Q: The target is a PqqD family protein from Polaribacter: MKFFINQHIISSPYSNELMIYDSLLNKYYLIKGNGKEIFTLINEGKSVNEICSSISDLYGNDLIIQKEVMKFIYSMEEKKIIKRE

The starting binder is a nanobody, with both chains numbered sequentially: QVQLVESGGGLVQAGGSLTLSCVASGRTFSLFVMGWFRQAPGKEREFVAAIFVRYDSTNYADSVKGRFTISRDDAKNTVYLQMNSLKPEETAVYYCAAEDPDSESSSVLSFDYWGQGTQVTVSS

Here is the predicted structure of the unmutated complex.
Amino acid sequence: MKFFINQHIISSPYSNELMIYDSLLNKYYLIKGNGKEIFTLINEGKSVNEICSSISDLYGNDLIIQKEVMKFIYSMEEKKIIKRE
Amino acid sequence: QVQLVESGGGLVQAGGSLTLSCVASGRTFSLFVMGWFRQAPGKEREFVAAIFVRYDSTNYADSVKGRFTISRDDAKNTVYLQMNSLKPEETAVYYCAAEDPDSESSSVLSFDYWGQGTQVTVSS
Repeated sequence: MKFFINQHIISSPYSNELMIYDSLLNKYYLIKGNGKEIFTLINEGKSVNEICSSISDLYGNDLIIQKEVMKFIYSMEEKKIIKRE
Repeated sequence: QVQLVESGGGLVQAGGSLTLSCVASGRTFSLFVMGWFRQAPGKEREFVAAIFVRYDSTNYADSVKGRFTISRDDAKNTVYLQMNSLKPEETAVYYCAAEDPDSESSSVLSFDYWGQGTQVTVSS
């Protein structure tokens, strides 16, 4: 399963973080921690399973890490920052 | 409110197989992840397997990888645990668990909903 970033979304690197601007809703989001890496992997066309593998390789492969990754993806989809392919 | 009911437990010989079922009812459309845990007498409850319903993604404890398979039937709101090559040390009460997407806790045991459990006994 893959996602892509919606065309009305503008992202800007900001220190260790990522600033997201939704130009349709005129809303700003600040993405912290592992969310920046997850967003980058989505932008590179990685699947959900590939994203989980990449994060697990960095921090260990356990349920807690996978739940955090999936909750972040769910939140971004709910906010329409990303869309299912 | 979500209710979870496990079934399929029983007595099985070592090396045998067993399929557990967990039927979810209530507000099941919002479920994010469903999983299986087990607890042997005098031991802490431990993670076995989970399936992330929306993302076709699974996770297994190292001790069961390659022998256990978690799957879901959306039409029946049911999650299955296929257990193969069972070992005596896998004797335990098996619990189904589920979590909403907006849960604040990230602990392995912090699932929102739990079933009553089903006993699995593996004889040597």

A: All structures and binding outcomes here come from evaluating computer models of the interface, not from measurement.

Q: Is the nanobody mutant with Tyr55 to Val and Glu99 to Leu predicted to bind more tightly than the starting design, our reference?

A: No, far less tightly, and its placement is uncertain. In the reference, Tyr55 in CDR2 rests against target Phe3, Met70, Ile73 and Tyr74, while Glu99 in CDR3 forms salt bridges with target Lys67 and Lys71. Valine has less reach and leucine no charge, so either could be responsible.

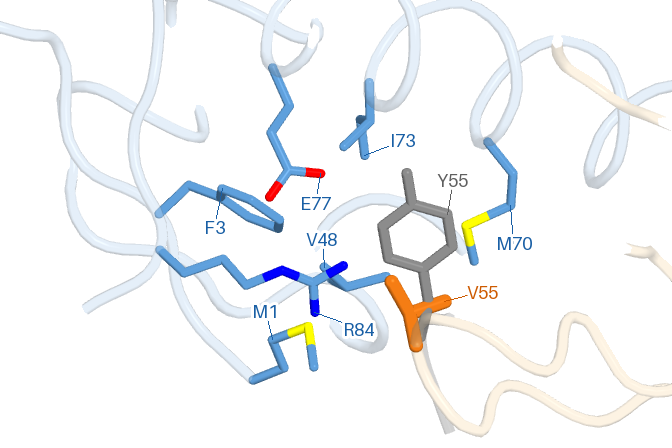
Tyr55 to Val, overlaid on the reference pose near target Phe3, Met70 and Ile73, with the old side chain gray, the new one orange and target residues blue. The close-ups each come from a single predicted structure, whose polar contacts are dashed; a bond that most other predictions lack is treated as absent in the text.

Q: What is the expected outcome of Phe52 to Thr, Arg54 to Asn and Ser106 to Glu?

A: Binding is likely much impaired, with no dependable pose. Phe52 in CDR2 normally covers target Leu63, Gln66, Lys67 and Met70, a patch threonine is probably too small to fill. Arg54 also leans on target Tyr74, and Ser106 grazes target Glu68, which could repel a glutamate.

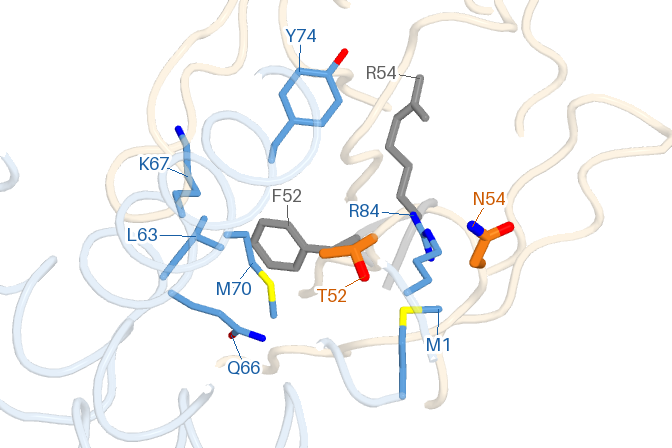
Phe52 to Thr and Arg54 to Asn, overlaid on the reference pose near target Gln66, Met70 and Tyr74.

Q: Do Phe52 to Leu and Ser103 to Glu improve predicted binding?

A: No, they make it far worse, and the binding geometry is unresolved. Leucine is hydrophobic but lacks the flat ring of Phe52. Ser103 in CDR3 hydrogen-bonds to target Lys71 through a backbone link that glutamate could in principle keep. That casts suspicion on position 52 without isolating it.

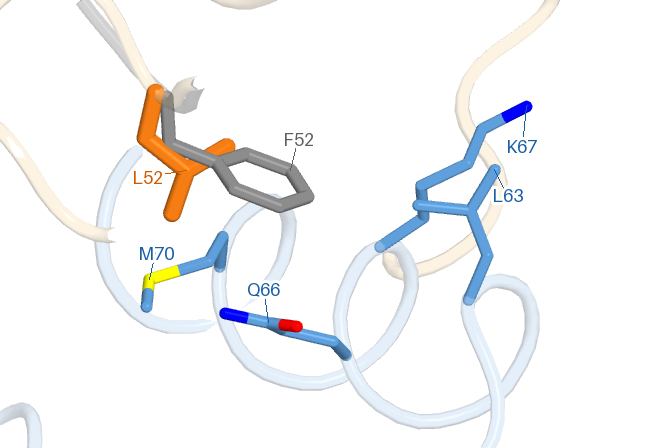
Phe52 to Leu, overlaid on the reference pose beside target Leu63, Gln66, Lys67 and Met70.

Q: Would swapping the reference for the Ser107 to Arg mutant improve our hit?

A: No, it is predicted to be a lateral change. This CDR3 position makes a backbone hydrogen bond with target Lys67 before and after, and the longer side chain adds no contact.

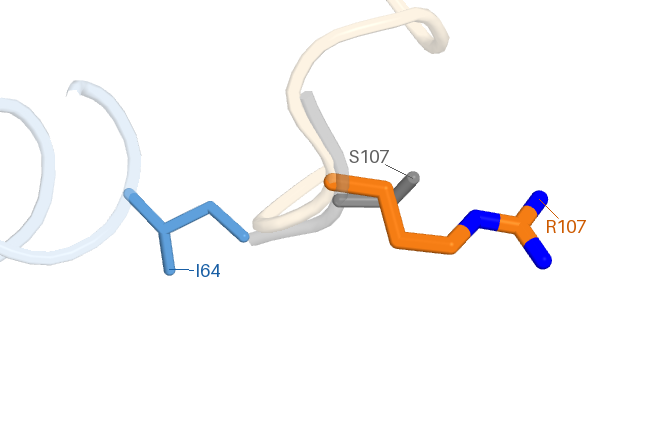
Ser107 to Arg near target Ile64.

Q: Is modelled binding worse or better with Arg54 to Tyr, Thr58 to Gln and Val108 to Trp?

A: Worse. In CDR2, Tyr54 keeps the contacts with target Tyr74 and Arg84, and Gln58 keeps the backbone hydrogen bond with target Gln66. In CDR3, Trp108 stays on target Leu63 but trades Ile64 for Lys67, while the binder's Phe52 loses Leu63. The bulky tryptophan may disturb that packing, though it is not tested alone.

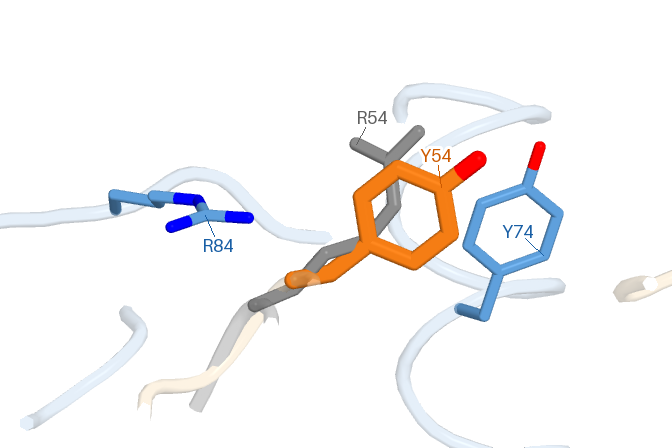
Arg54 to Tyr beside target Tyr74 and Arg84.

Q: Would Arg54 to Gly and Ser57 to Val hurt how this binder sticks?

A: No, they are predicted to help, and this mutant becomes the reference. Gly54 gives up packing on target Tyr74 but keeps the backbone hydrogen bond with target Arg84, without holding a positive charge beside it. Val57, also in CDR2, exchanges serine's hydrogen bonds to target Asn49 and Gln66 for hydrophobic contact with Val48 and Met70. Less repulsion, better packing or both could explain the gain.

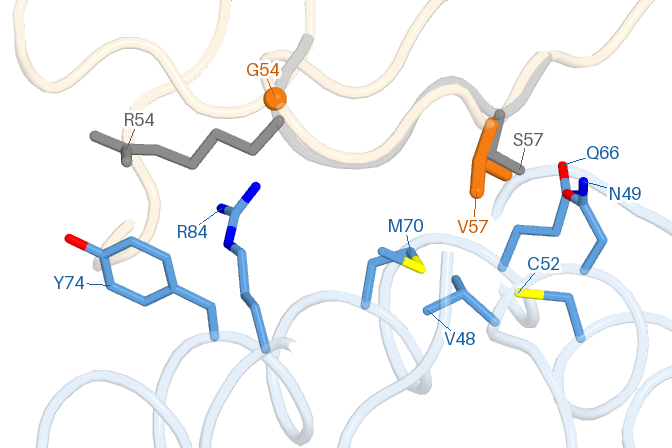
Ser57 to Val and Arg54 to Gly near target Val48, Met70 and Arg84.

Q: Should the Ser105 to Asp mutant bind more tightly than this reference?

A: No, it is predicted to bind about as tightly. Ser105 in CDR3 only brushes target Lys67 and Lys71. Aspartate complements their charge, but merely grazes Lys71 and forms no salt bridge.

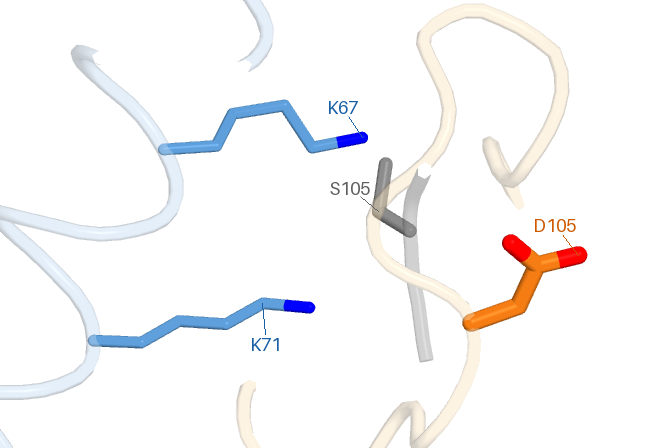
Ser105 to Asp near target Lys67 and Lys71.

Q: What is expected of Ser105 to Asn?

A: Binding is likely comparable to the reference. A backbone hydrogen bond with target Lys67 appears, without a clear benefit. This peripheral position seems indifferent among the small polar residues tried.

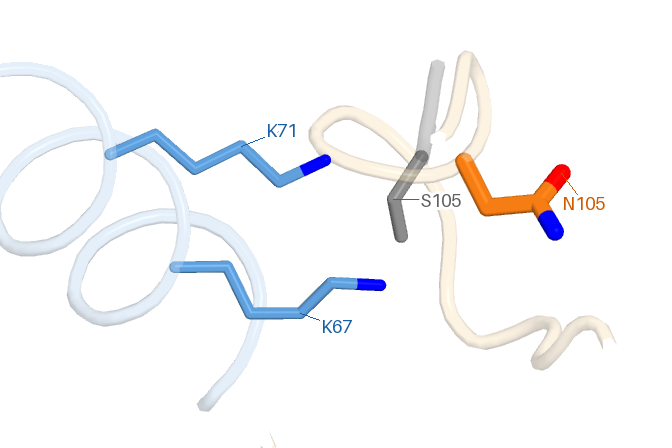
Ser105 to Asn near target Lys67 and Lys71.

Q: Do Gly54 to Leu and Phe111 to Tyr improve binding?

A: No, they are predicted to make it worse. Leu54 adds packing on target Tyr74, but the binder's Phe32 loses that residue, and Tyr55 trades its hydrogen bond to target Glu77 for one to the Tyr74 backbone. In CDR3, Tyr111 keeps target Lys67 but loses Leu63. The new contacts apparently fail to repay those displaced.

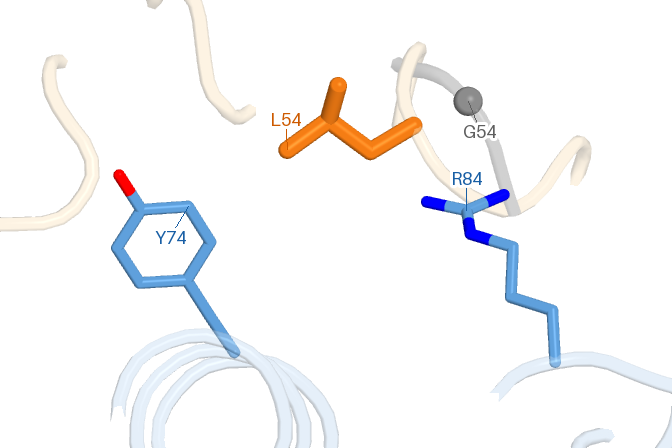
Gly54 to Leu beside target Tyr74 and Arg84.

Q: Would adopting Val33 to Gly and Val108 to Ile improve our hit?

A: No, the prediction is a major setback, with no reliable placement on the target. Val108 touches target Leu63 and Ile64, and isoleucine is a mild substitution. Val33 in CDR1 has no stable target contact, so contacts do not explain the result. Glycine might loosen the loop's support.

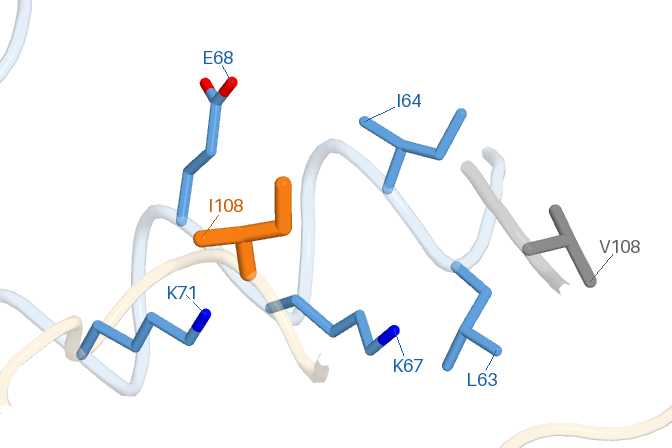
Val108 to Ile, overlaid on the reference pose near target Leu63 and Ile64.

Q: Is predicted binding worse or better with Tyr55 to Phe, Pro101 to Arg and Phe111 to Lys?

A: Worse. Phe55 keeps target Phe3 and Met70 but loses Met1, Tyr74 and the hydrogen bond to Glu77. Lys111 abandons target Leu63 and Lys67. Arg101 in CDR3 adds a hydrogen bond to target Tyr74, yet the binder's Glu99 loses its salt bridge to target Lys71. Extra positive charge may suit this lysine-bearing helix poorly, though lost packing could matter as much.

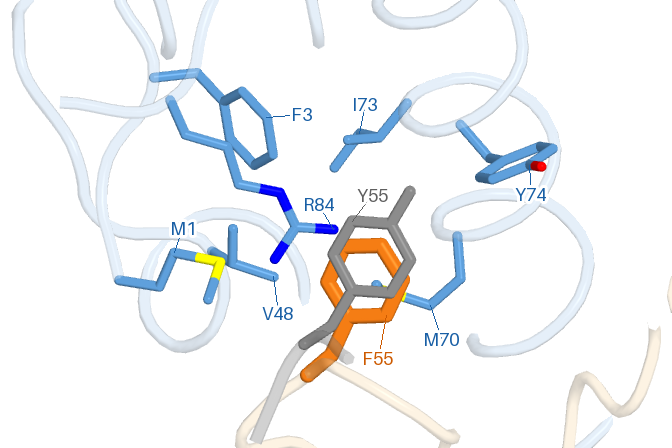
Tyr55 to Phe near target Met1, Phe3, Met70 and Tyr74.

Q: Would Asp56 to Ala and Asn59 to Lys hurt binding?

A: Yes, they are predicted to hurt badly, leaving the pose uncertain. Both lie in CDR2. Asp56 hardly reaches target Asn49, but Asn59 nestles against target Leu63 and Gln66 and hydrogen-bonds to the latter. A long, charged lysine may not reproduce that fit, though Asp56 could also help shape the loop.

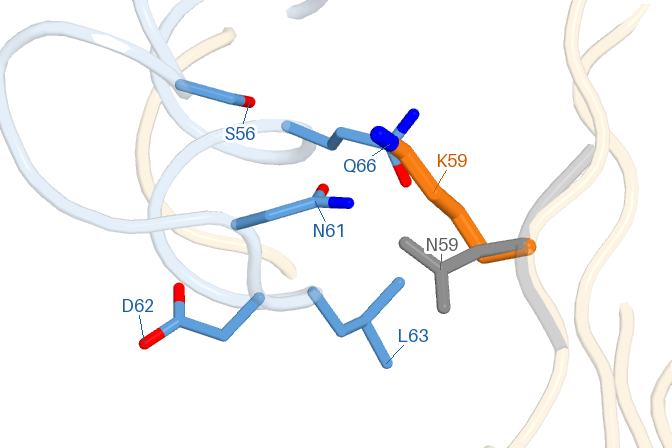
Asn59 to Lys, overlaid on the reference pose near target Asn61, Leu63 and Gln66.

Q: Does the Phe32 to Val mutant bind more tightly than the reference?

A: No, it is predicted to bind less tightly. Phe32 in CDR1 lies against target Met70, Lys71 and Tyr74, and valine keeps no lasting contact. As the only mutation, it suggests that covering this patch matters.

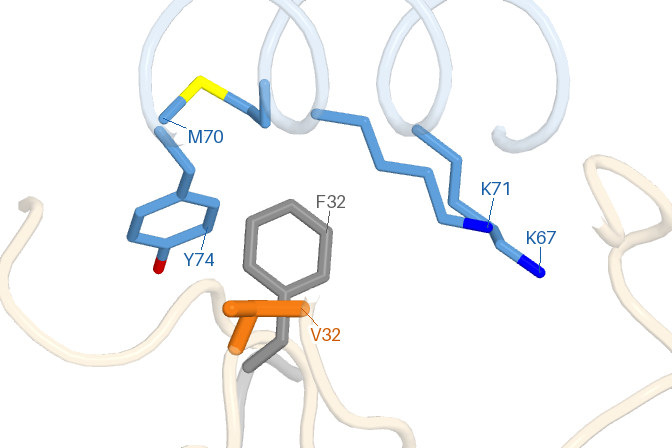
Phe32 to Val beside target Met70, Lys71 and Tyr74.

Q: What is the expected outcome of Tyr55 to Arg and Ser110 to Asn?

A: Binding is likely severely impaired, and no convincing pose emerges. Arginine puts a charge where the ring meets target Met1, Phe3, Met70 and Tyr74, plausibly a poor match. Ser110 in CDR3 has a backbone hydrogen bond with target Lys67, which may also be disturbed.

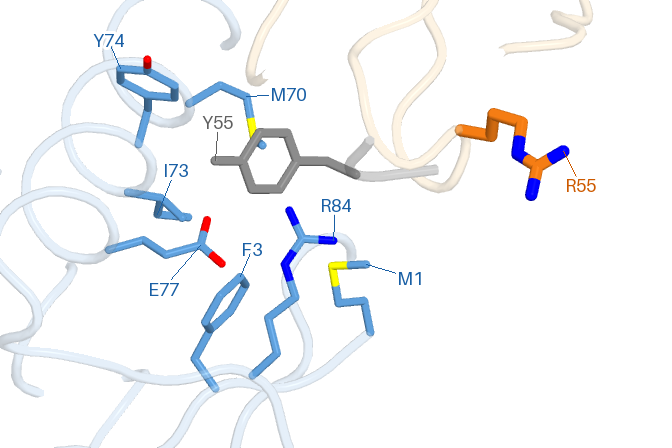
Tyr55 to Arg, overlaid on the reference pose near target Phe3, Met70 and Glu77.

Q: Do Tyr55 to Leu, Asp56 to Leu and Glu104 to Tyr improve predicted binding?

A: No, they make it much worse, with no trustworthy arrangement of the complex. Leucine offers neither the ring of Tyr55 nor its hydrogen bond to target Glu77. Asp56 and Glu104 only skim target Asn49 and Lys71, respectively, so position 55 is the likeliest cause, although unproven.

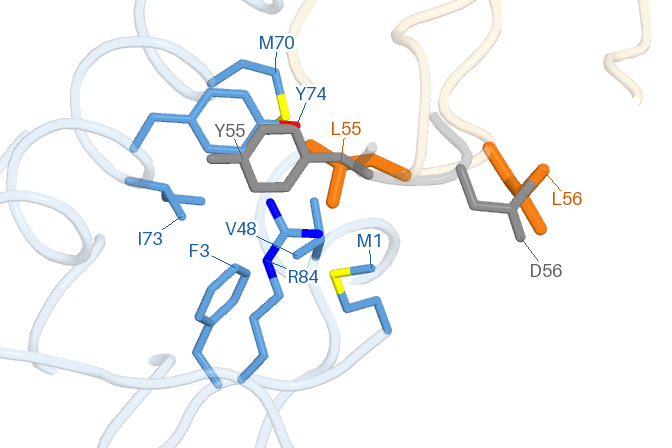
Tyr55 to Leu and Asp56 to Leu near target Phe3, Val48 and Met70.

Q: Would swapping the reference for the Gly54 to Asp mutant improve our hit?

A: Yes, it is a predicted improvement and becomes the reference. The backbone hydrogen bond with target Arg84 persists, and the binder's Asn59 gains a hydrogen bond to target Asn61. No salt bridge appears in this model, but a negative charge near Arg84 is plausibly favorable.

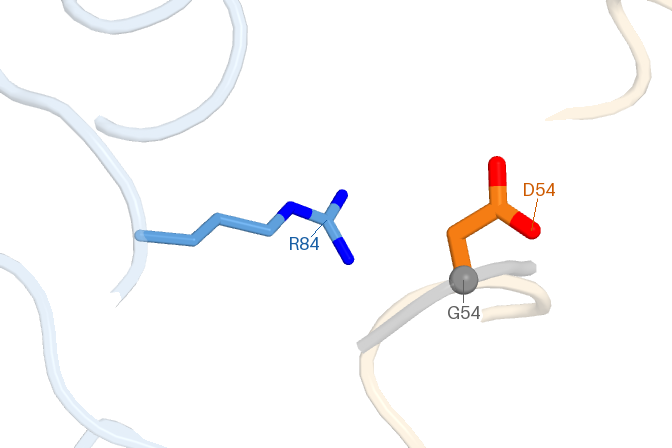
Gly54 to Asp beside target Arg84.

Q: Is modelled binding worse or better with Pro101 to Met, Asp102 to Glu and Val108 to Tyr?

A: Better, and these CDR3 mutations carry forward together. Where proline touches only target Tyr74, Met101 also covers Met70 and Lys71, apparently replacing the binder's Phe32, which loses that patch. Glu102 reaches target Tyr74 to pack and hydrogen-bond, unlike the shorter aspartate, despite approaching the like-charged Glu78. Tyr108 moves from target Ile64 to Leu63.

Elsewhere, Leu31 meets target Tyr74, Asp54 forms a salt bridge with target Arg84, and Thr58 gains a backbone hydrogen bond with target Gln66. No single mutation can take the credit.

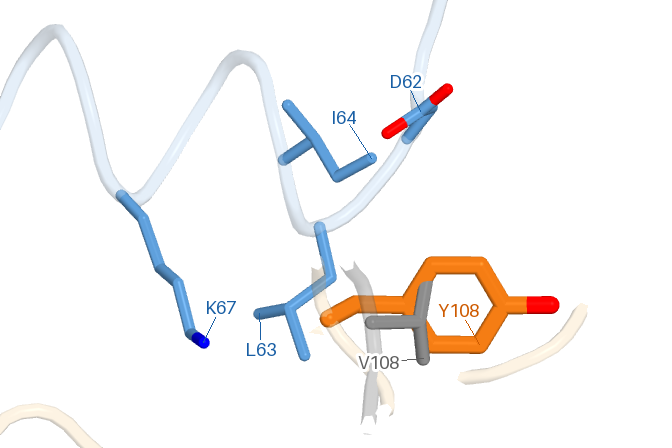
Val108 to Tyr near target Leu63, Ile64 and Lys67.

Q: Would Tyr55 to Phe and Thr58 to Ser hurt binding?

A: Yes, they are predicted to hurt greatly. Phe55 adds packing on target Val48 and Tyr74 but cannot hydrogen-bond to Glu77, and Ser58 loses target Gln66. Although Phe52 and Asp54 gain contacts, Val57 leaves target Val48, Glu102 loses its hydrogen bond to target Tyr74, and Tyr108 leaves target Leu63. Extra packing apparently cannot offset these losses.

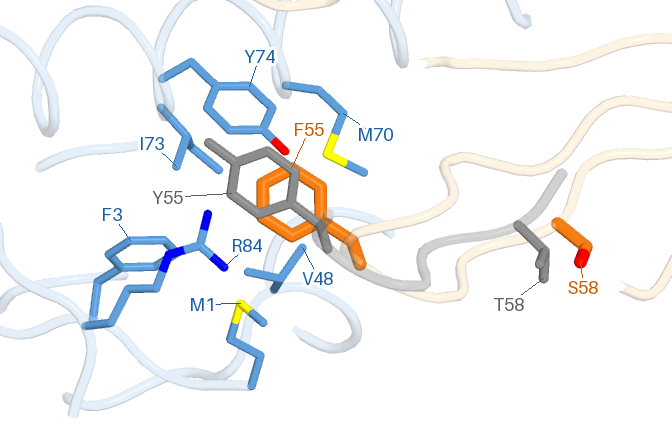
Tyr55 to Phe and Thr58 to Ser near target Phe3, Val48, Met70 and Tyr74.

Q: Which design is best overall?

A: The one carrying Arg54 to Asp, Ser57 to Val, Pro101 to Met, Asp102 to Glu and Val108 to Tyr. It is predicted to bind far better than the start, with moderate confidence in its interface.

Its sequence is: QVQLVESGGGLVQAGGSLTLSCVASGRTFSLFVMGWFRQAPGKEREFVAAIFVDYDVTNYADSVKGRFTISRDDAKNTVYLQMNSLKPEETAVYYCAAEDMESESSSYLSFDYWGQGTQVTVSS

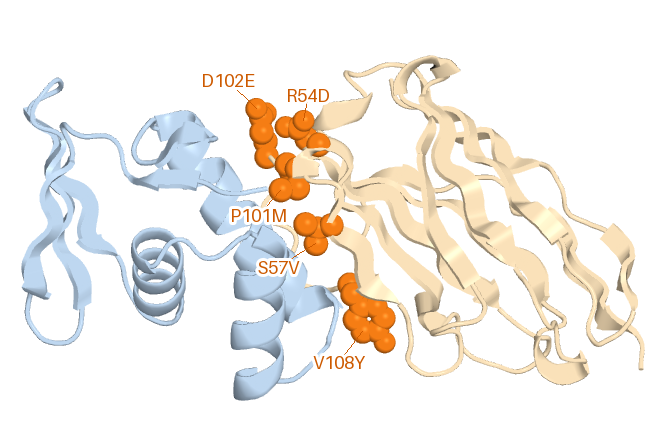
The final complex, with the target pale blue, the binder pale orange and side chains that differ from the start as orange spheres.

Q: What does this target want from a binder?

A: The predictions favor hydrophobic cover over target Leu63, Met70 and Tyr74. Binder Phe47, Tyr108 and Phe111 meet Leu63, Phe52 and Val57 meet Met70, and Phe32 or Met101 spans Met70, Lys71 and Tyr74. Tyrosine seems best at binder position 55, pairing a ring for target Phe3 and Met70 with a hydroxyl for Glu77, although it is never replaced alone.

Around that core, the models favor acidic Asp54 facing target Arg84 and Glu99 facing target Lys67 and Lys71, with Thr58 and Asn59 hydrogen-bonding to target Gln66 and Glu102 to target Tyr74. Binder positions 105 and 107 tolerate the substitutions tried.

The predictions argue against shrinking Phe32 while it covers its patch and, less directly, against replacing Phe52, Tyr55 or Phe111, putting large hydrophobic residues at position 54, or adding contacts that displace existing ones.